A tyrosine on an exposed strand, flanked by a lysine and a leucine, marks the middle of the site on gamma-aminobutyric acid receptor-associated protein that an 80-residue minibinder is modelled to occupy. All structures and effects on binding described here come from calculation, not measurement.

Target sequence: MKWAYKDENPFERRLAEGKKIRNKYPDRIPVIVEKHPTSRLKDLDKKKYLVPSDLTVGQFYFLIRKRIQLRPEESLFFFVNNVIPQTMTTMGQLYRDHFEEDLFLYIAYNDESVYGS

Starting binder: MTAEELAEITVELIEKALSLEDLDDDEDIDDFRAYYANKIRPKLEEAEKQAKKEAEKGKGSPEVESDIKMIKAILKLIEQ

In silico complex, binder last:
């Protein structure tokens, strides 16, 4: 996955912001959300979010589906470290297991169930 | 109409209430969220009222009812 957020923001900047957010809002989860480059889905205008720790993957699916205006028959898959997370998993659980060195959680979305094809 | 209103509410949640990109360094995320939650809540309550009226007339939509429940649950998490 090639992340636009990482290309546009040097590591030191991302880490400094991640530290500030985690110190100020320890019960919130900083998340970067980007479309997989090969996906035909709509891009998001905004990439950086702060979500409640108890927000589930299923609830976040609902938000993204509505934001990118997916029809009911259209597929959406999230990938965290190349793995599709379970619907009942919370953002807090994903963060504890998958936060990156800049202290952000990275979520890719795609219309296909195979990461990196 | 109600489906369109729910779509607008959902966009406001993800793009305003949950976004970090519009938050200035001296702003408190909890104040920012309270502002948008107070803006969203009356719209959601009106959409729920309209959906209930349609259901009483036999014109209810299970999809709309499900979306309302989901949005209410998300809004409650944001307000914590």
């Amino acid at each position: 996955m090639k992340w636009a957020y990482k290309d546009e923001n040097p590591f030191e900047r991302r880490l400094a912001e991640g530290k500030k957010i985690r110190n100020k809002y320890p019960d919130r989860i900083p998340v970067i959300v980007e479309k997989h480059p090969t996906s035909r889905l709509k891009d998001l205008d905004k990439k950086k979010y702060l979500v409640p720790s108890d927000l589930t993957v299923g609830q976040f699916y609902f938000l993204i589906r509505k934001r990118i205006q997916l029809r009911p028959e259209e597929s959406l898959f999230f990938f965290v470290n190349n793995v599709i997370p379970q619907t009942m998993t919370t953002m807090g659980q994903l963060y504890r297991d998958h936060f990156e060195e800049d202290l952000f959680l990275y979520i890719a979305y795609n219309d296909e169930s195979v990461y990196g094809s | 109409m109600t489906a369109e209103e729910l779509a607008e509410i959902t966009v406001e949640l993800i793009e305003k209430a949950l976004s970090l990109e519009d938050l200035d360094d001296d702003e408190d995320i909890d104040d920012f969220r309270a502002y948008y939650a107070n803006k969203i809540r009356p719209k959601l309550e009106e959409a729920e009222k309209q959906a209930k009226k349609e259901a009483e007339k036999g014109k209810g939509s299970p999809e709309v009812e499900s979306d309302i429940k989901m949005i209410k649950a998300i809004l409650k998490l944001i307000e914590q």

Each round alters the parent, the best design so far. The first introduces I14K and K16I in helix 1, where Ile14 rests against target Tyr49, Phe60, Leu63 and Arg67, and Lys16 lies near target Lys46. The result is a predicted loss. The binder shifts, its Lys14 meeting target Gln69 and its Ile16 finding no steady partner. A charge probably suits the isoleucine's largely nonpolar site poorly.

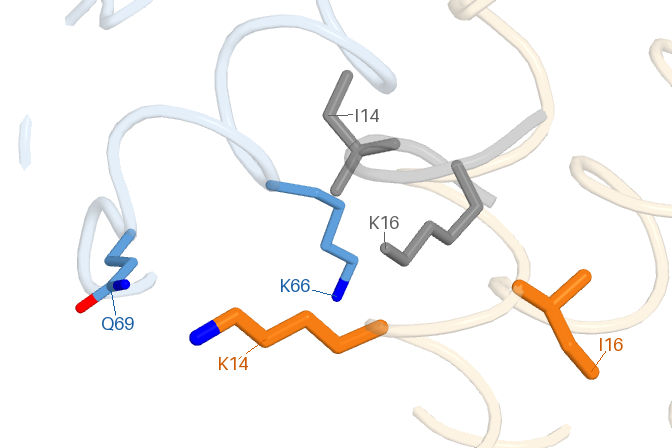
I14K and K16I near target Lys66 and Gln69, with the old binder overlaid on the new pose, old side chains gray, new ones orange and target residues blue. Only one of the repeated predictions is pictured each time, with dashes for its possible hydrogen bonds; the text goes by what most predictions agree on, which may be fewer bonds.

Round 2 combines S19V, D28F, M70F and Q80D. The binder's Ser19 contacts target Tyr49 and its Met70 target Gln59 and Phe62, while its Asp28 and Gln80 graze target Tyr25 and Arg28, respectively. The calculation disfavors the set. The new hydrophobic side chains add packing, but helix 1 loses contacts with target Leu63, which may outweigh it.

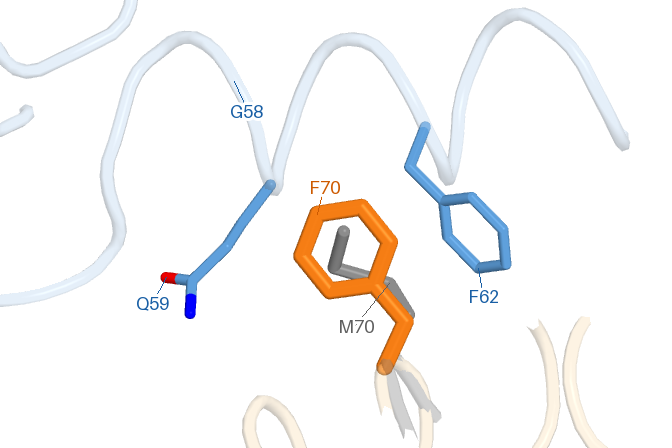
M70F beside target Gly58, Gln59 and Phe62.

In round 3, I29V shortens a helix 2 residue lying against target Tyr25 and Leu50. The prediction is essentially unchanged, and the parent stays. Valine keeps both contacts and a backbone hydrogen bond to Tyr25, so the extra carbon seems dispensable.

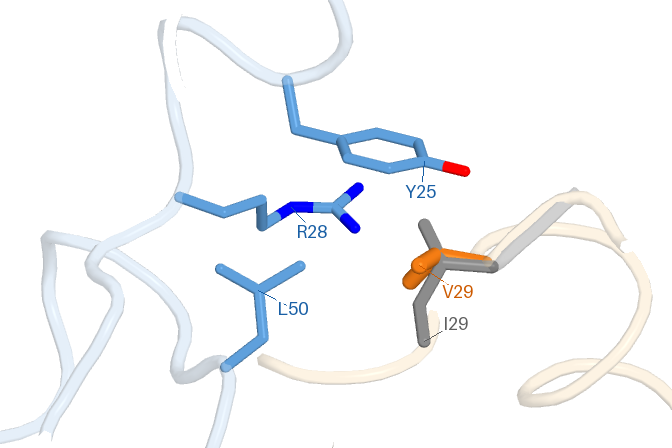
I29V with target Tyr25, Arg28 and Leu50.

Round 4 pairs E15K with L18K. Binder Glu15 forms a salt bridge with target Arg67, and binder Leu18 shares a backbone hydrogen bond with target Leu50. A large predicted loss follows, and the binder cannot be placed reliably. Added lysines plausibly conflict with a surface already rich in positive charge.

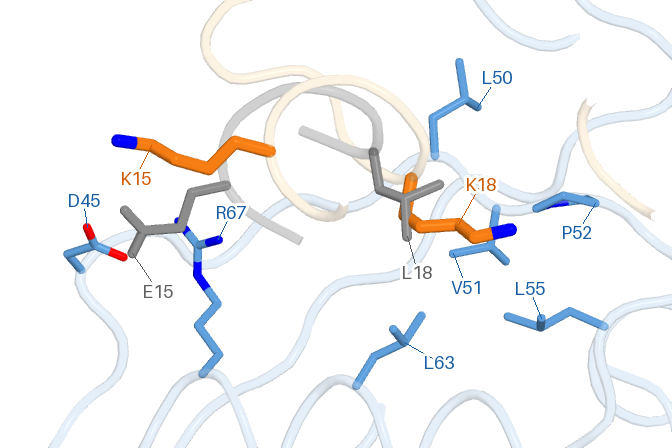
E15K and L18K among target Asp45, Leu50, Val51, Leu63 and Arg67.

Round 5 makes L18K, L20N, E21K and M70N. Besides positions 18 and 70, this alters the loop after helix 1, where Leu20 lies along target Lys48, Tyr49 and Leu50, and Glu21 hydrogen-bonds to the backbone of target Lys47 and Lys48. The variant is strongly disfavored. In a shifted pose, binder Asn20 has no steady contact and Lys21 pairs with target Glu17. Disrupted pairing along the strand is a likely cause, though no substitution is isolated.

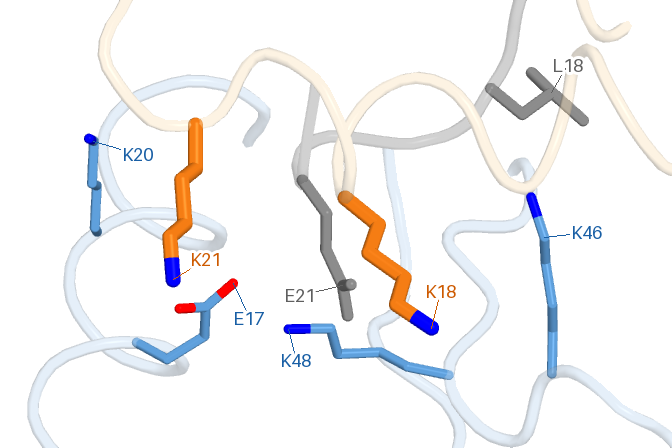
L18K and E21K near target Glu17, Lys20, Lys46 and Lys48, with the old binder overlaid on the new pose.

Round 6 shortens two acids, E21D in that loop and E63D in helix 3, where Glu63 only brushes target Lys66 and Pro72. The calculation is indifferent, and neither is kept. Binder Asp21 reproduces the glutamate's contacts, suggesting that either length serves, while Asp63 makes no steady contact.

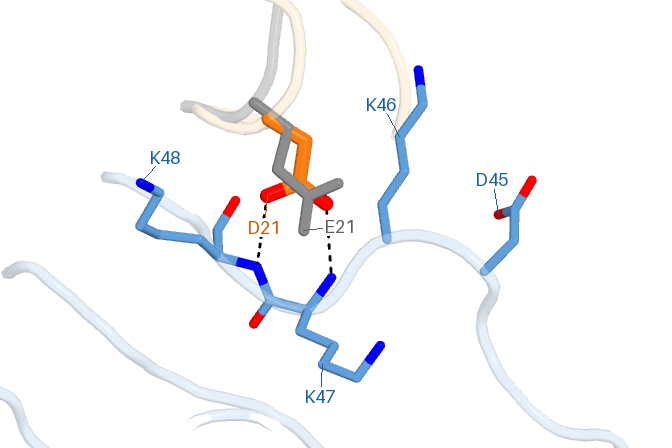
E21D beside target Asp45, Lys46, Lys47 and Lys48.

In round 7, L18A and L20D replace the leucines whose backbones pair with target Leu50 and Lys48. This brings a predicted loss. The pose moves, binder Ala18 settling where Leu20 lay and Asp20 bridging to target Lys48 close to the like-charged Glu17. The new ion pair apparently cannot replace the original fit.

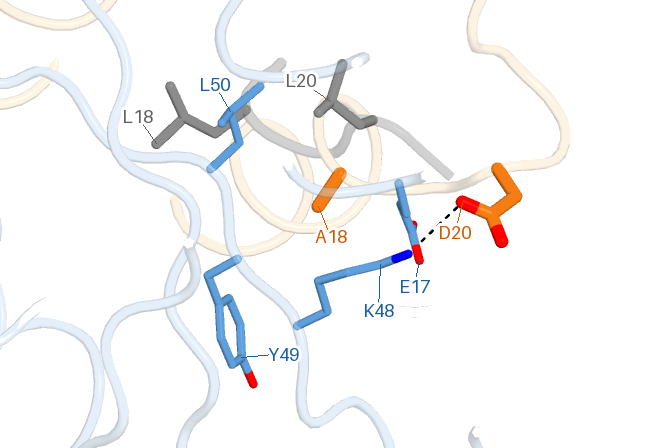
L18A and L20D with target Glu17, Lys48, Tyr49 and Leu50, the old binder overlaid on the new pose.

Round 8 tests I74K, at a helix 3 residue nestled among target Leu55, Gln59, Phe62 and Leu63. The predicted loss is large, and no dependable binding arrangement emerges. The cost of burying a charge in this hydrophobic patch is the likely reason.

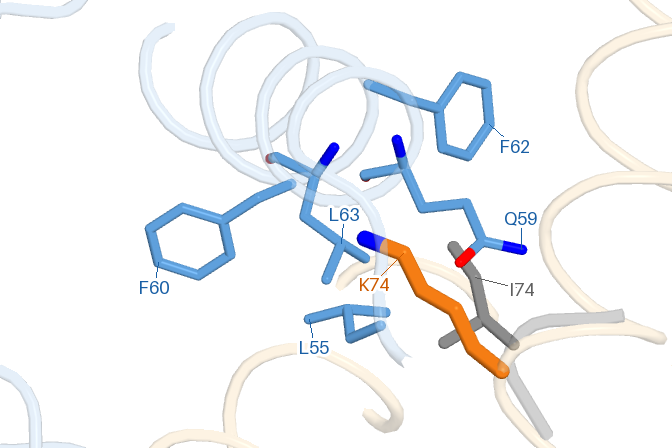
I74K overlaid on the parent's pose, among target Leu55, Gln59, Phe60, Phe62 and Leu63.

Round 9 makes R33K in helix 2, where Arg33 hydrogen-bonds to the backbone of target Leu50 and sits near target Arg28. The calculation favors it, and it becomes the parent. Lys33 loses the hydrogen bond and remains near the like charge, so local contacts do not explain the gain. Repacking of helix 1 may contribute, as binder Val11 now meets target Phe62, Leu63 and Lys66.

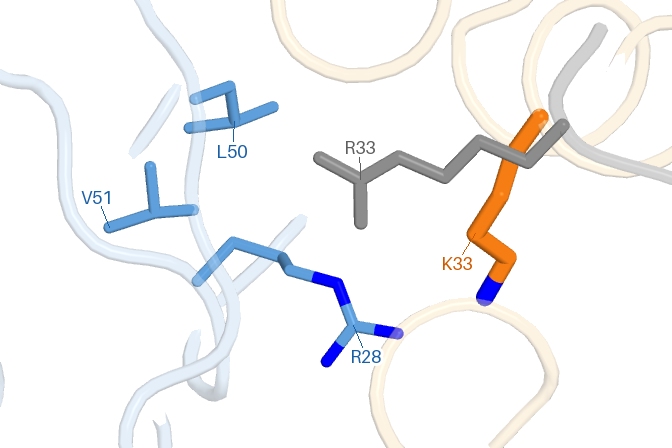
R33K beside target Arg28, Leu50 and Val51.

Round 10 changes that valine through V11N and adds D24P at a loop position with no steady target contact. The pair is heavily disfavored. Binder Asn11 merely skims target Lys66 and Arg67, and Pro24 stays unengaged. Lost nonpolar packing, a constrained loop or both could be responsible.

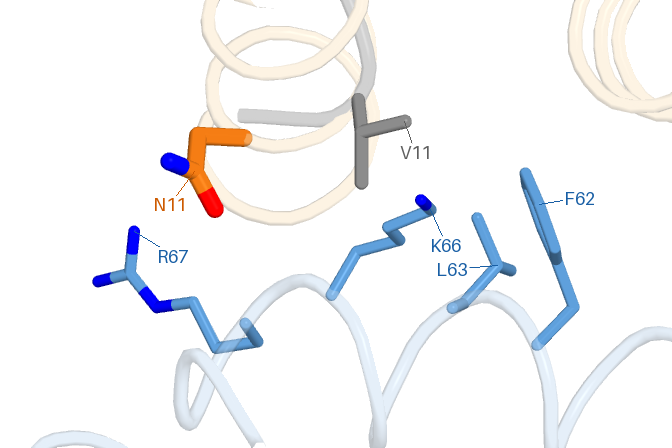
V11N with target Phe62, Leu63, Lys66 and Arg67.

In round 11, I71Q alters a helix 3 residue leaning on target Phe62. No clear change is predicted, so the parent stands. Glutamine also reaches the ring, which suggests that this position tolerates a polar group.

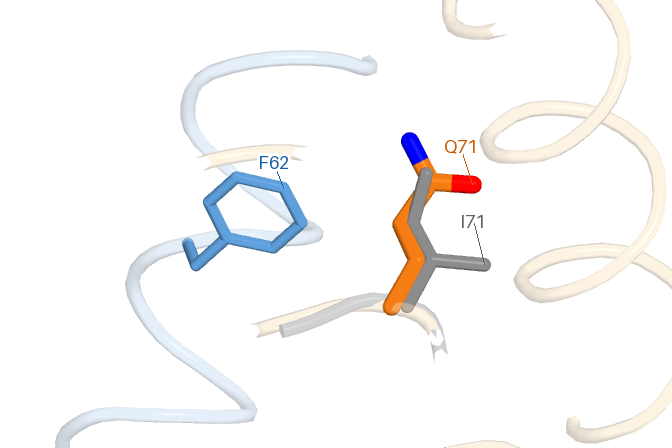
I71Q against target Phe62.

Round 12 brings D67L and A73E. Binder Asp67 touches target Phe62 and forms a salt bridge with Lys66, while binder Ala73 grazes target Gln59. The outcome is a predicted loss. Leucine keeps the ring contact and glutamate remains peripheral, making the missing salt bridge a plausible cause.

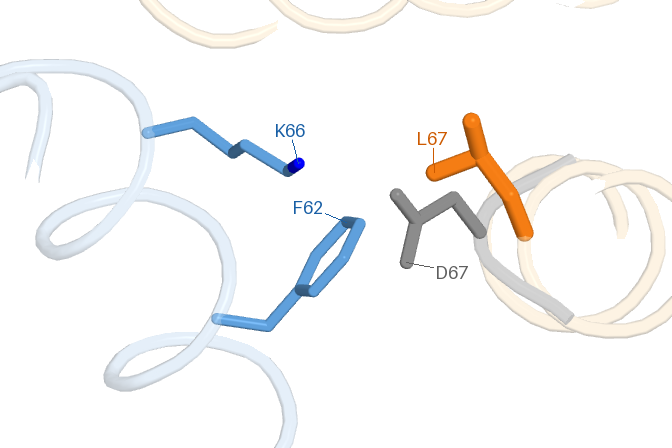
D67L beside target Phe62 and Lys66.

Round 13 applies K16R and K33M to lysines near target Lys46 and Arg28, respectively. The variant comes out level with the parent and is set aside. Methionine removes one like-charge pairing as arginine creates another, so the effects may cancel, or both may be small.

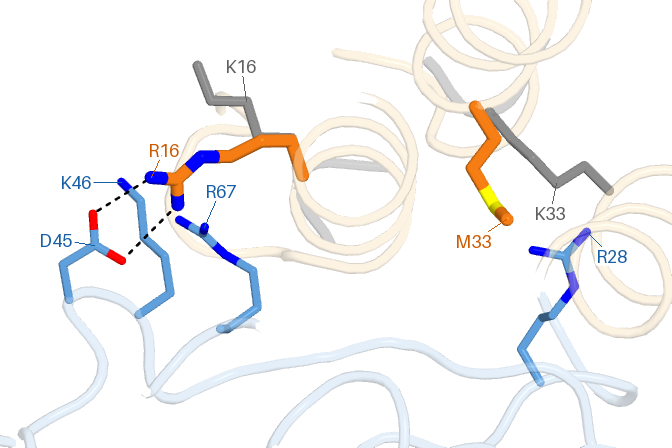
K16R and K33M with target Arg28, Asp45, Lys46 and Arg67.

Round 14 combines E8Q, E15M, I29V and K69A. Binder Glu8 and Lys69 lack steady contacts, and Ile29 still meets target Tyr25 and Leu50. Binder Glu15 engages target Tyr49 and Arg67 but lies near the acidic Asp45. A predicted gain carries all four forward. The binder's Gln8 hydrogen-bonds to the backbone of target Lys66, and its Met15 lies against target Tyr49, Leu63 and Arg67. These contacts and relief of repulsion could all help, but their shares are unresolved.

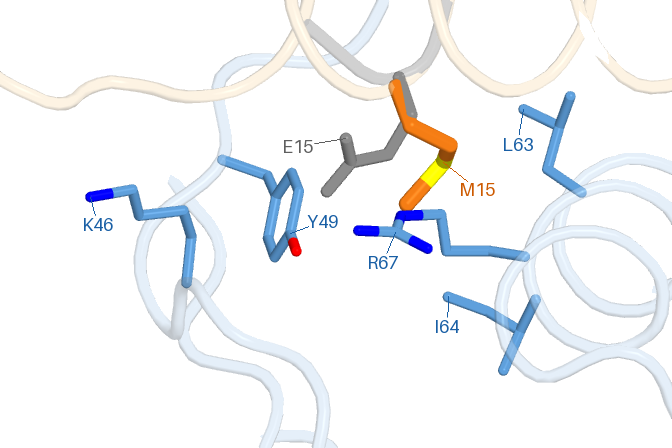
E15M among target Lys46, Tyr49, Leu63, Ile64 and Arg67.

In round 15, Q8V replaces the glutamine bonded to target Lys66. The calculation shows no preference, and glutamine stays. Valine touches target Gln69 instead, so the hydrogen bond appears replaceable.

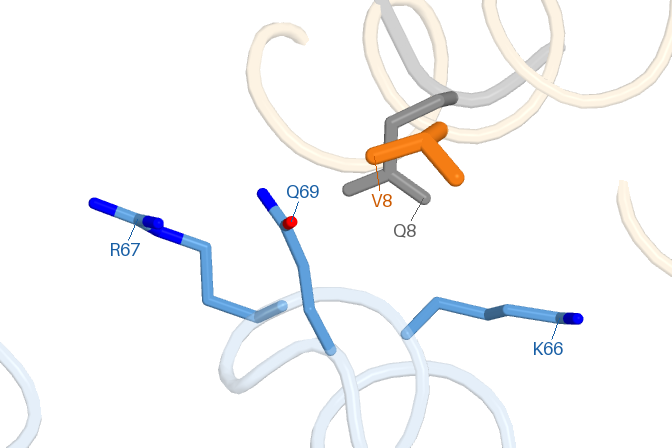
Q8V near target Lys66, Arg67 and Gln69.

Round 16 joins E63R, at a position without steady contact, to I71Q, beside target Phe62. The pair is favored by the calculation and retained. Binder Gln71 keeps the ring contact and Arg63 approaches the like-charged target Lys66, neither of which explains the gain. A salt bridge regained between binder Asp30 and target Arg28 may contribute. I71Q alone was neutral, but in an earlier parent, so E63R cannot take sole credit.

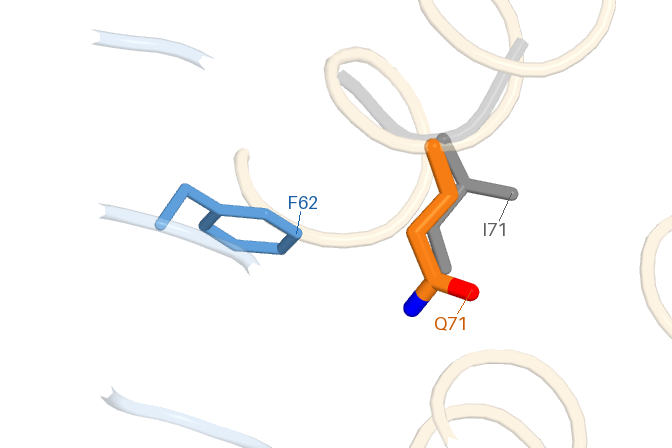
I71Q beside target Phe62.

This last design is the best overall, with a large predicted gain over the start and a confidently modelled interface. It carries E8Q, E15M, I29V, R33K, E63R, K69A and I71Q.

Final binder: MTAEELAQITVELIMKALSLEDLDDDEDVDDFKAYYANKIRPKLEEAEKQAKKEAEKGKGSPRVESDIAMQKAILKLIEQ

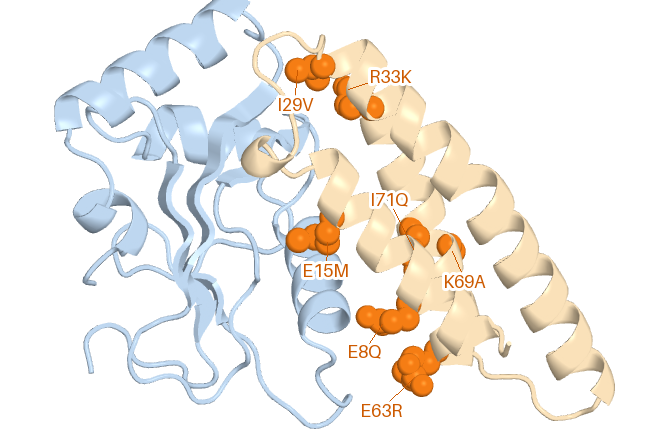
The final complex, with the target pale blue, the binder pale orange and side chains that differ from the start as orange spheres.

The predictions favor a binder that pairs its backbone with target Lys48 and Leu50, here through Leu18 and Leu20, and covers the surface around target Tyr49, Leu55, Phe62 and Leu63 with nonpolar side chains. Binder Ile74 is the clearest case, while support for Val11, Ile14, Met15 and the two leucines comes from combined substitutions. Acids suit the basic rim: either glutamate or aspartate serves at binder position 21, and aspartates at 22, 30 and 67 meet target Lys46, Arg28 and Lys66. Binder position 29 accepts isoleucine or valine, 71 accepts glutamine, and 33 does better with lysine than arginine. The calculations argue against charged or polar replacements at the central hydrophobic positions, and against assuming that more hydrophobic bulk around the edge will improve predicted binding.